# Designing a minibinder for a Simiduia DUF6491 family protein

The target was a DUF6491 family protein from Simiduia.

Target sequence: MRAFKTLLLLLSLGCFLNQAHAESSSKPDYHFDELKSVSSIRASDVNGWGRINDQVLVTGRTASRKYILVLARPDHDLAFSTALGVTSNAGRVAVKFDEVYAGNSAIRVGNRIMMIYEVKGSAAMKQARALFELRDCESQKDADCSSFEKTVEDTTVPAPESKAQR

Starting binder sequence: MTIKELLEKLGFKPSEGLRPIPPSDKGKPYYLIVRNPDDDSYSNSVTLEVYKDENGEYKAKLIDTGEVYTLTDPFR

Structure prediction before any mutation:
């Protein structure tokens, strides 16, 4: 049996790239044309919070209007925190100016907010979560992302015609 | 009271390492958003504005009600 030839074929760029995706998967790109970005939000809109992953948070007072905060880098302490500190200036939280702190972080260096998406309605939020989760899955070594791809297809909402196509 | 004691009084379980004042801007108000670890719906959370008043005392304002609490230790 020529198992080493089969192993070499599995080392082809396609198969070997799946097994050695650590470099290509180390910095997911959270740019989504499907989502509306904003430059700032009122600090009072930062109410409650959840985690999509170690770099992406959801906040907002109502299901009808949520905000997704994309941070400059992952912070593993977010998974173990029940508290989140958010800086503000003059009552606003602004992209590239304000920072997030995990409540239990021993390292007191803020995590800059690089992007904020405004998401209106639960259907749009389901779409947004599916987009982030698929992107996260695609960045993981050896992950089977077919269920996430199906979820993205199943949660696709009609894009705002003029905004989403720009 | 401490931030942790206030949160527990309000029905929340803050993490052990809670550091409510950001290191880059002491003295400015900041927003501390706390949720229970078992609540992934965000429906049961509290937001506190933590600040130092004109008399030098630390205060926590509960944003949803406007209630203000005096903190003896804003770092715990």

Every structure and binding effect described here was computed, and none was measured.

## 1. R19T+I33E

R19T+I33E was predicted to be harmful, so the starting binder remained the template, the best design so far. Binder I33 had rested against target V46, G48, W49 and V86, while binder R19 had made a backbone hydrogen bond with target G103 and lain against target R108. The variant could not be placed reliably on the target, leaving no new contacts to compare. Burying a charged glutamate in a largely nonpolar patch was a plausible cause, although neither change was tried alone.

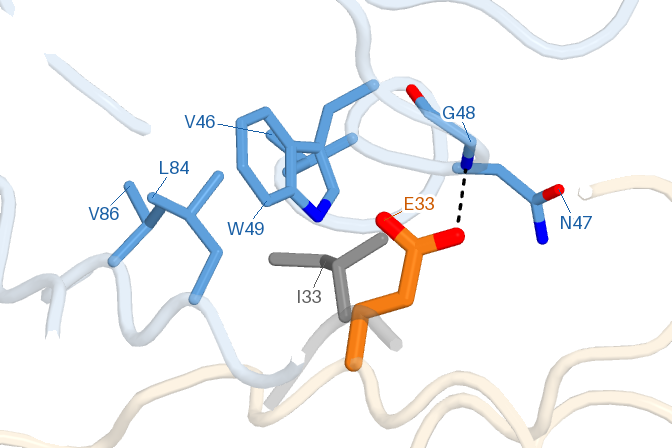
I33E is shown with the old side chain in gray, the new one in orange, and target V46, N47, G48, W49, L84 and V86 in blue. The close-ups each come from a single predicted structure, whose polar contacts are dashed; the description keeps to bonds found in a majority of the models.

## 2. K13R+I21P

The prediction for K13R+I21P was harmless, with no real gain, and the template stayed. Binder position 13 had no lasting contact with either side chain. Binder I21 had only grazed target R108, whereas P21 settled against target G85 and Y101, but this closer fit brought no net benefit.

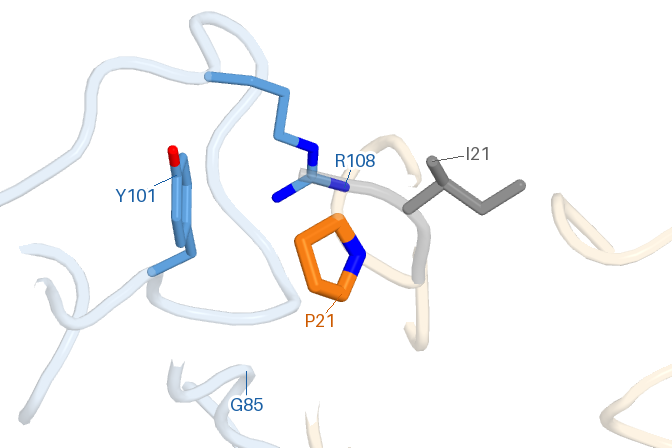
I21P is shown with target G85, Y101 and R108.

## 3. K28R+N36M

K28R+N36M was also predicted to be harmless and was not kept. Binder K28 had made no steady contact, and arginine merely brushed target S88, N89, F97 and D98. Binder position 36 stayed out of the interface, while binder I33 lost its contact with target V86.

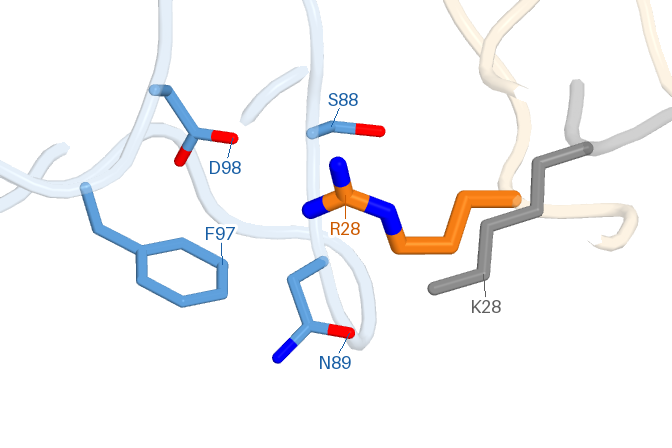
K28R appears beside target S88, N89, F97 and D98.

## 4. P29A

P29A was predicted to be helpful and became the template. In the binder's first strand, P29 had only skimmed target S88, but A29 formed backbone hydrogen bonding with it. Proline has no backbone NH to donate, so replacing it probably let the strand pair further along the target's strand. Elsewhere, binder Y31 took over from I33 in packing against target V86, and binder R35 lost its hydrogen bond to the backbone of target W49.

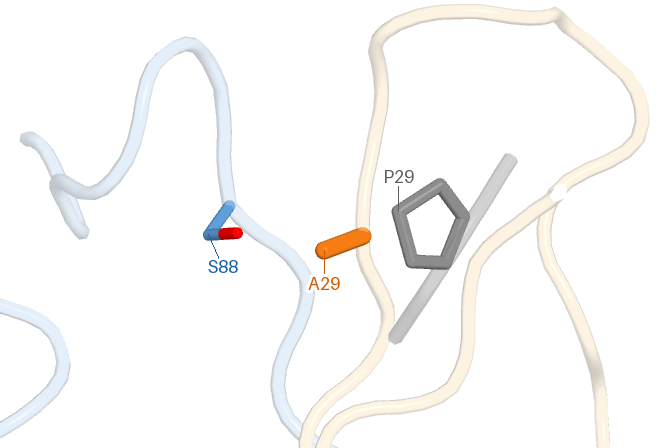
P29A is shown next to target S88.

## 5. Y31I+R35K

Y31I+R35K came out as helpful in the prediction, and both first-strand changes were carried forward. Binder Y31 had lain against target A43, V86 and S88. I31 exchanged S88 for target V46 and kept the backbone pairing with V86. Isoleucine favors strands and may have suited this nonpolar patch better.

Binder K35 retained arginine's packing against target W49 and its backbone bond with target T82, and it restored the hydrogen bond to the W49 backbone. Binder T47 and I63 gained hydrogen bonds to target G48 and R61, respectively, while binder S45 lost its bond to G48 and binder D64 its salt bridge with R61. The credit could not be divided between the changes.

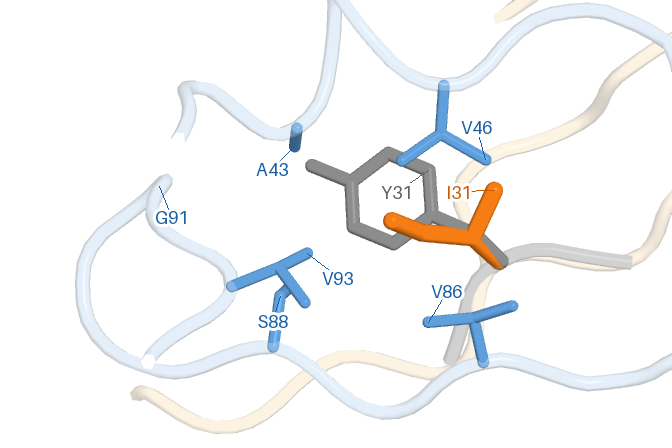
Y31I is shown among target A43, V46, V86, S88, G91 and V93.

## 6. K26P+Y42M

K26P+Y42M was predicted to be very helpful and gave the next template. Binder loop residue Y42 had hydrogen-bonded to the backbones of target N47 and G60 and leaned on target G48, W49, G50, T59 and K66. M42 gave up those bonds and nestled against target G48, W49, V58, T59, G60 and K66. A flexible, nonpolar methionine may have fitted this surface better than a rigid ring.

Binder position 26 made no steady contact before or after, but proline may have stiffened its loop, and nearby K28 gained contact with target N89. Either change, or both, could have produced the gain.

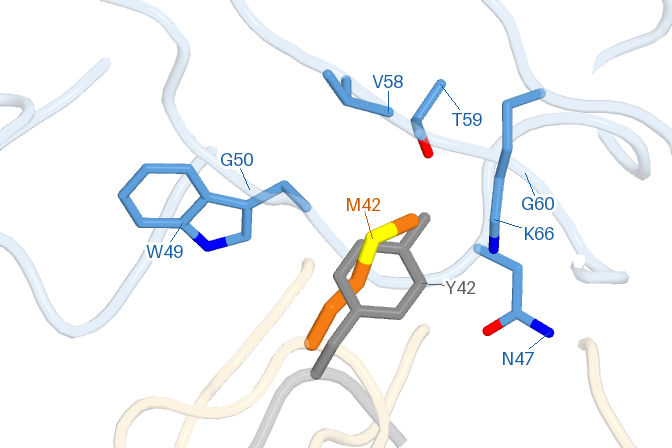
Y42M is shown with target N47, W49, G50, V58, T59, G60 and K66.

## 7. A29V+E49T

A29V+E49T was predicted to be very harmful and was dropped. Binder V29 still paired with the backbone of target S88. In the binder's second strand, T49 lost the faint contact that E49 had made with target A43 and S88. Binder M42 also shifted from target G60 and K66 toward G50. A branched valine may have been too bulky at position 29, but the contacts did not clearly explain so large a loss.

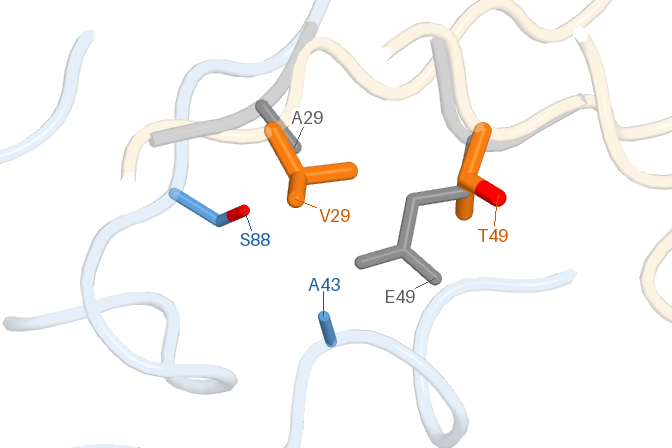
A29V+E49T is shown near target A43 and S88.

## 8. G17N

On its own, G17N was predicted to be harmless, leaving the template unchanged. This binder loop position traded a glancing contact with target N104 for one with target G103, which suggested that it contributed little to the interface.

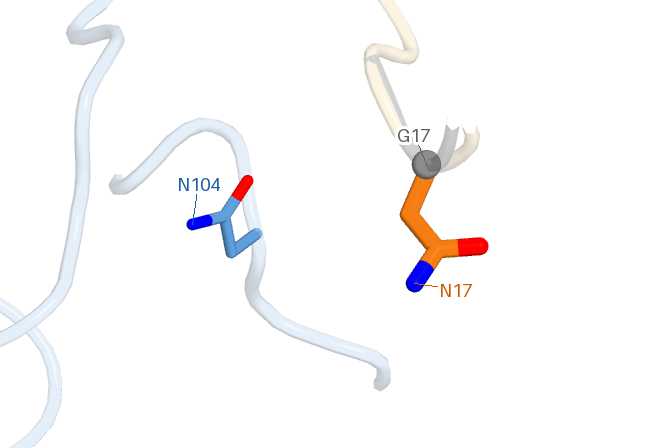
G17N is shown beside target N104.

## 9. E16P

The prediction for E16P was harmful, and it was not kept. Neither residue at this binder loop position held a contact with the target. Further away, binder K28 lost target N89, and binder M42 exchanged target G48 and G60 for G50. Proline may have bent the loop unfavorably, but no direct contact accounted for the result.

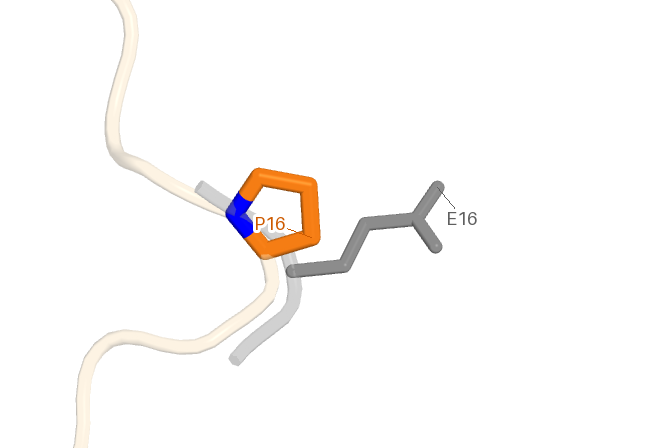
E16P is shown with no target residue close enough to be drawn.

## 10. G17N+D25E

G17N+D25E was predicted to be harmless but offered no advance on the template. Binder N17 sat more firmly against target N104 than glycine had, and binder position 25 stayed clear of the target. The backbone hydrogen bond from binder I63 to target R61 disappeared without an evident cost.

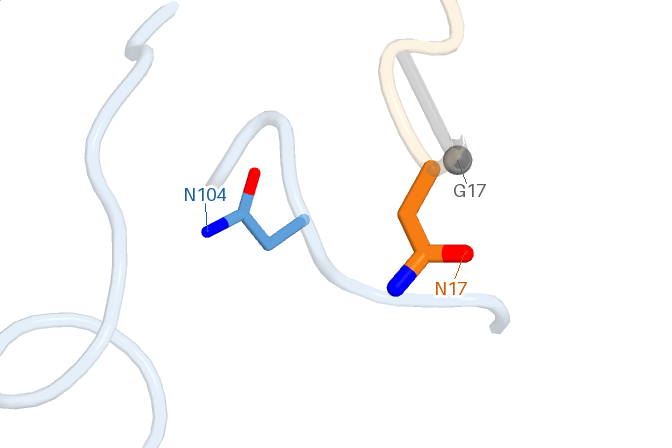
The G17N change of this variant appears with target N104.

## 11. G17N+D73E

Together, G17N+D73E were predicted to be harmful, so the template stood. Binder N17 lightly brushed target G103, N104 and S105, and binder position 73 had no steady contact in either form. Binder K28 lost target N89, and binder M42 moved from target G60 to G50. Because G17N alone had been neutral, D73E or the combination was the likelier cause, presumably through an indirect effect.

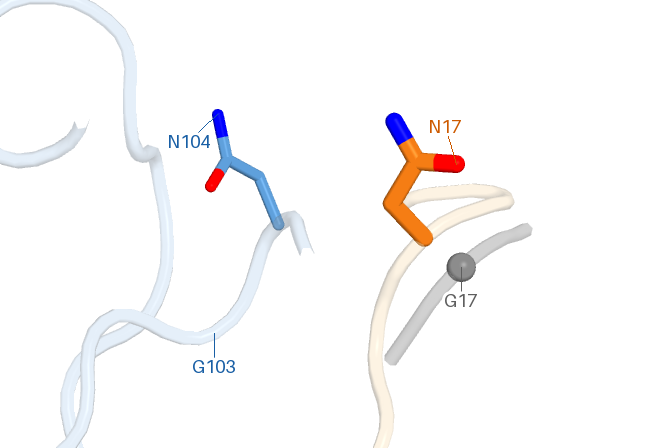
G17N is shown with target G103 and N104.

## 12. A29F+I63L

A29F+I63L was predicted to be strongly harmful and was discarded. Binder F29 kept the backbone bond with target S88. In a binder loop, L63 rested on target S44 and N47 as isoleucine had, but lost the backbone hydrogen bond to target R61. That bond had also vanished in the harmless variant 10, so the large ring at position 29 was the stronger suspect, though it was not tested alone.

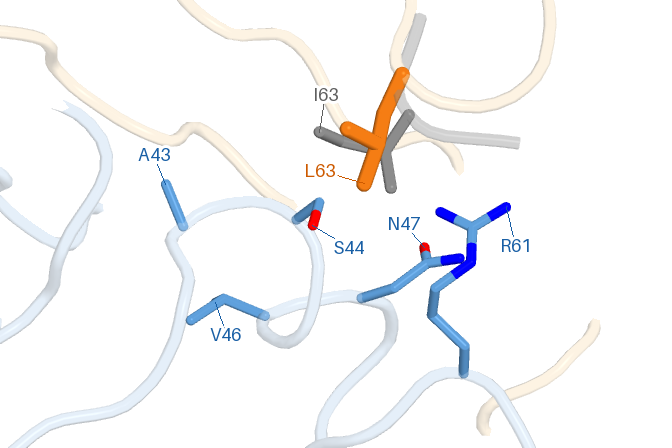
I63L is shown among target A43, S44, V46, N47 and R61.

## 13. L32M

L32M was computed to be harmful and was left out. Binder L32, in the first strand, had made marginal contact with target A83 and L84, and methionine kept only the latter. Binder K28 again lost target N89. With so little direct contact, leucine may have mattered more for supporting the binder's own strand.

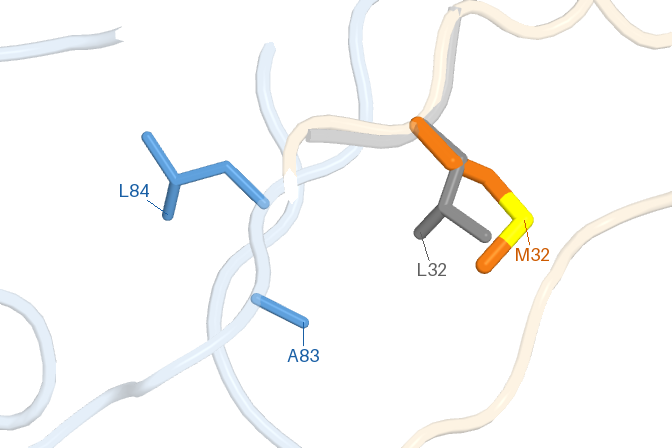
L32M appears next to target A83 and L84.

## 14. A29N

The single change A29N was predicted to be very harmful, and alanine stayed. Binder N29 preserved the backbone bond with target S88. The only contact lost, between binder M42 and target G60, had also gone in the harmless variant 8, so the contacts did not explain the drop. Valine, phenylalanine and asparagine differ in chemistry but are all larger than alanine, which suggested that the position needed a small side chain as well as a free backbone NH.

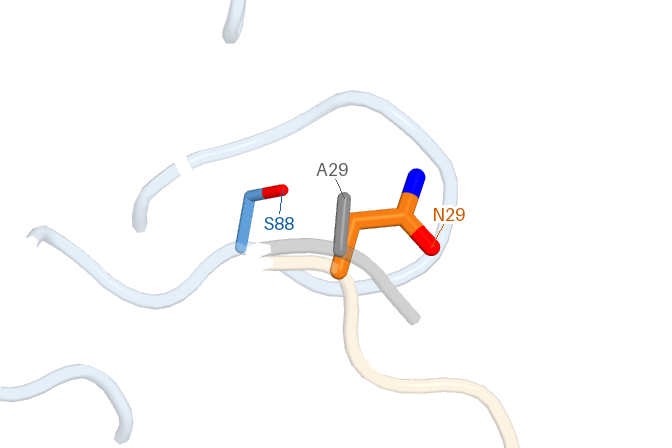
A29N is shown beside target S88.

## 15. Y30H+E49L

Y30H+E49L was predicted to be harmful and did not replace the template. In the binder's first strand, Y30 had covered target G85, whereas H30 lay against target T87. Binder L49 grazed target A43 and S88 just as glutamate had. An aromatic ring can fill the space over a glycine in a neighboring strand, so that loss may have mattered. However, both variants that replaced E49 had fared worse, and its role could not be excluded.

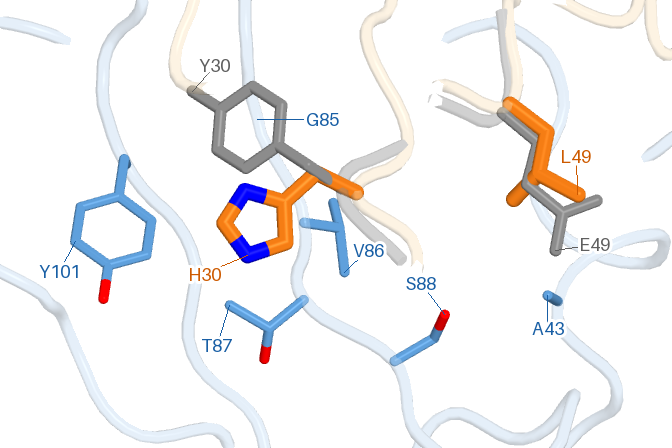
Y30H+E49L is shown with target A43, G85, V86, T87, S88 and Y101.

## 16. S15N+S45H

For S15N+S45H the prediction was harmless, and neither change was adopted. Binder loop position 15 switched its hydrogen bond from target N104 to target T82. In the binder's second strand, S45 had hardly reached target G48, while H45 pressed against G48 and W49 and bonded to the W49 backbone. Binder K35 lost its own bond to that backbone, and binder M42 lost target G60 and K66, so gains and losses may have cancelled.

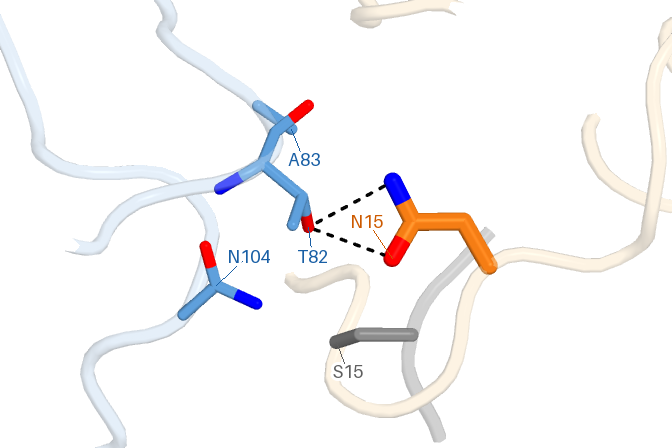
S15N is shown with target T82, A83 and N104.

## 17. K35D+T47S

K35D+T47S was predicted to be severely harmful and was rejected. Binder S47, in the second strand, reproduced threonine's contacts with target N47 and G48. Binder D35 kept its backbone pairing with target T82 but lost both the packing against target W49 and the hydrogen bond to its backbone. Binder M42 also lost target K66.

K35D was the likelier cause, although it was not isolated. Lysine and arginine can lay a long chain along tryptophan and donate a hydrogen bond, while a short, negative aspartate can do neither.

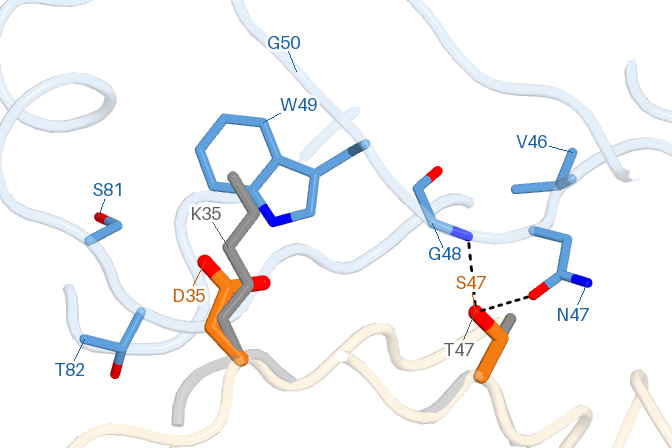
K35D+T47S is shown with target V46, N47, G48, W49, G50, S81 and T82.

## 18. S15H

S15H was predicted to be harmless, and the template was retained. Binder H15 gave up serine's hydrogen bond to target N104 and only skimmed target T82. As in variant 16, that bond appeared dispensable.

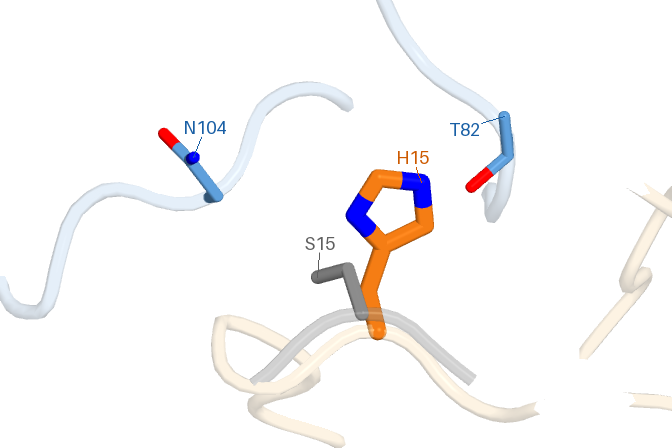
S15H appears with target T82 and N104.

## The final design

The best design was variant 6, which carried K26P+P29A+Y31I+R35K+Y42M. It was predicted to be far better than the starting binder, and its interface was modelled with confidence.

Final binder sequence: MTIKELLEKLGFKPSEGLRPIPPSDPGKAYILIVKNPDDDSMSNSVTLEVYKDENGEYKAKLIDTGEVYTLTDPFR

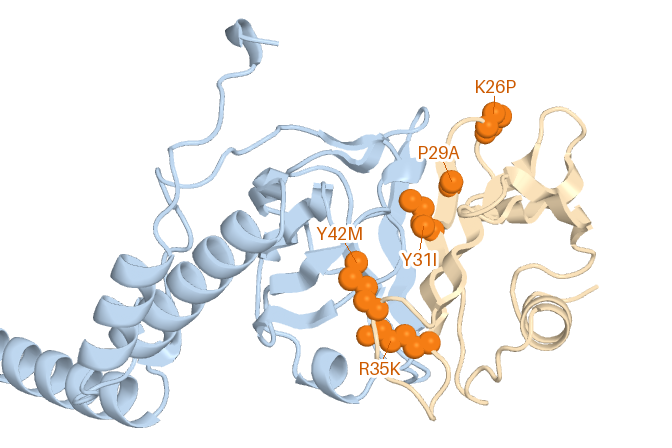
The whole final complex is shown with the target in pale blue, the binder in pale orange, and the side chains that differ from the start as orange spheres.

## What this target wants from a binder

The predictions favored a binder strand running along the target's T82 to S88 segment, with binder positions 29, 31, 33 and 35 making backbone bonds to target S88, V86, L84 and T82, respectively. The clearest preference was for alanine at 29, which is small and has a free backbone NH. Evidence from paired changes supported nonpolar isoleucines at 31 and 33 around target V46, a long hydrogen-bond donor such as lysine at 35 beside target W49, and tyrosine at 30 over target G85.

Outside that strand, the favored design placed binder M42 against the target surface around W49 and V58, together with proline at binder position 26. Binder T47, I63 and D64 gathered around target N47. Binder positions 15 and 17 tolerated substitution without benefit.

The predictions disfavored proline or larger side chains in place of binder A29 and, less certainly, acidic residues at binder positions 33 and 35. They also argued against E16P, L32M and probably D73E, so binder positions with little or no target contact were not automatically safe to change.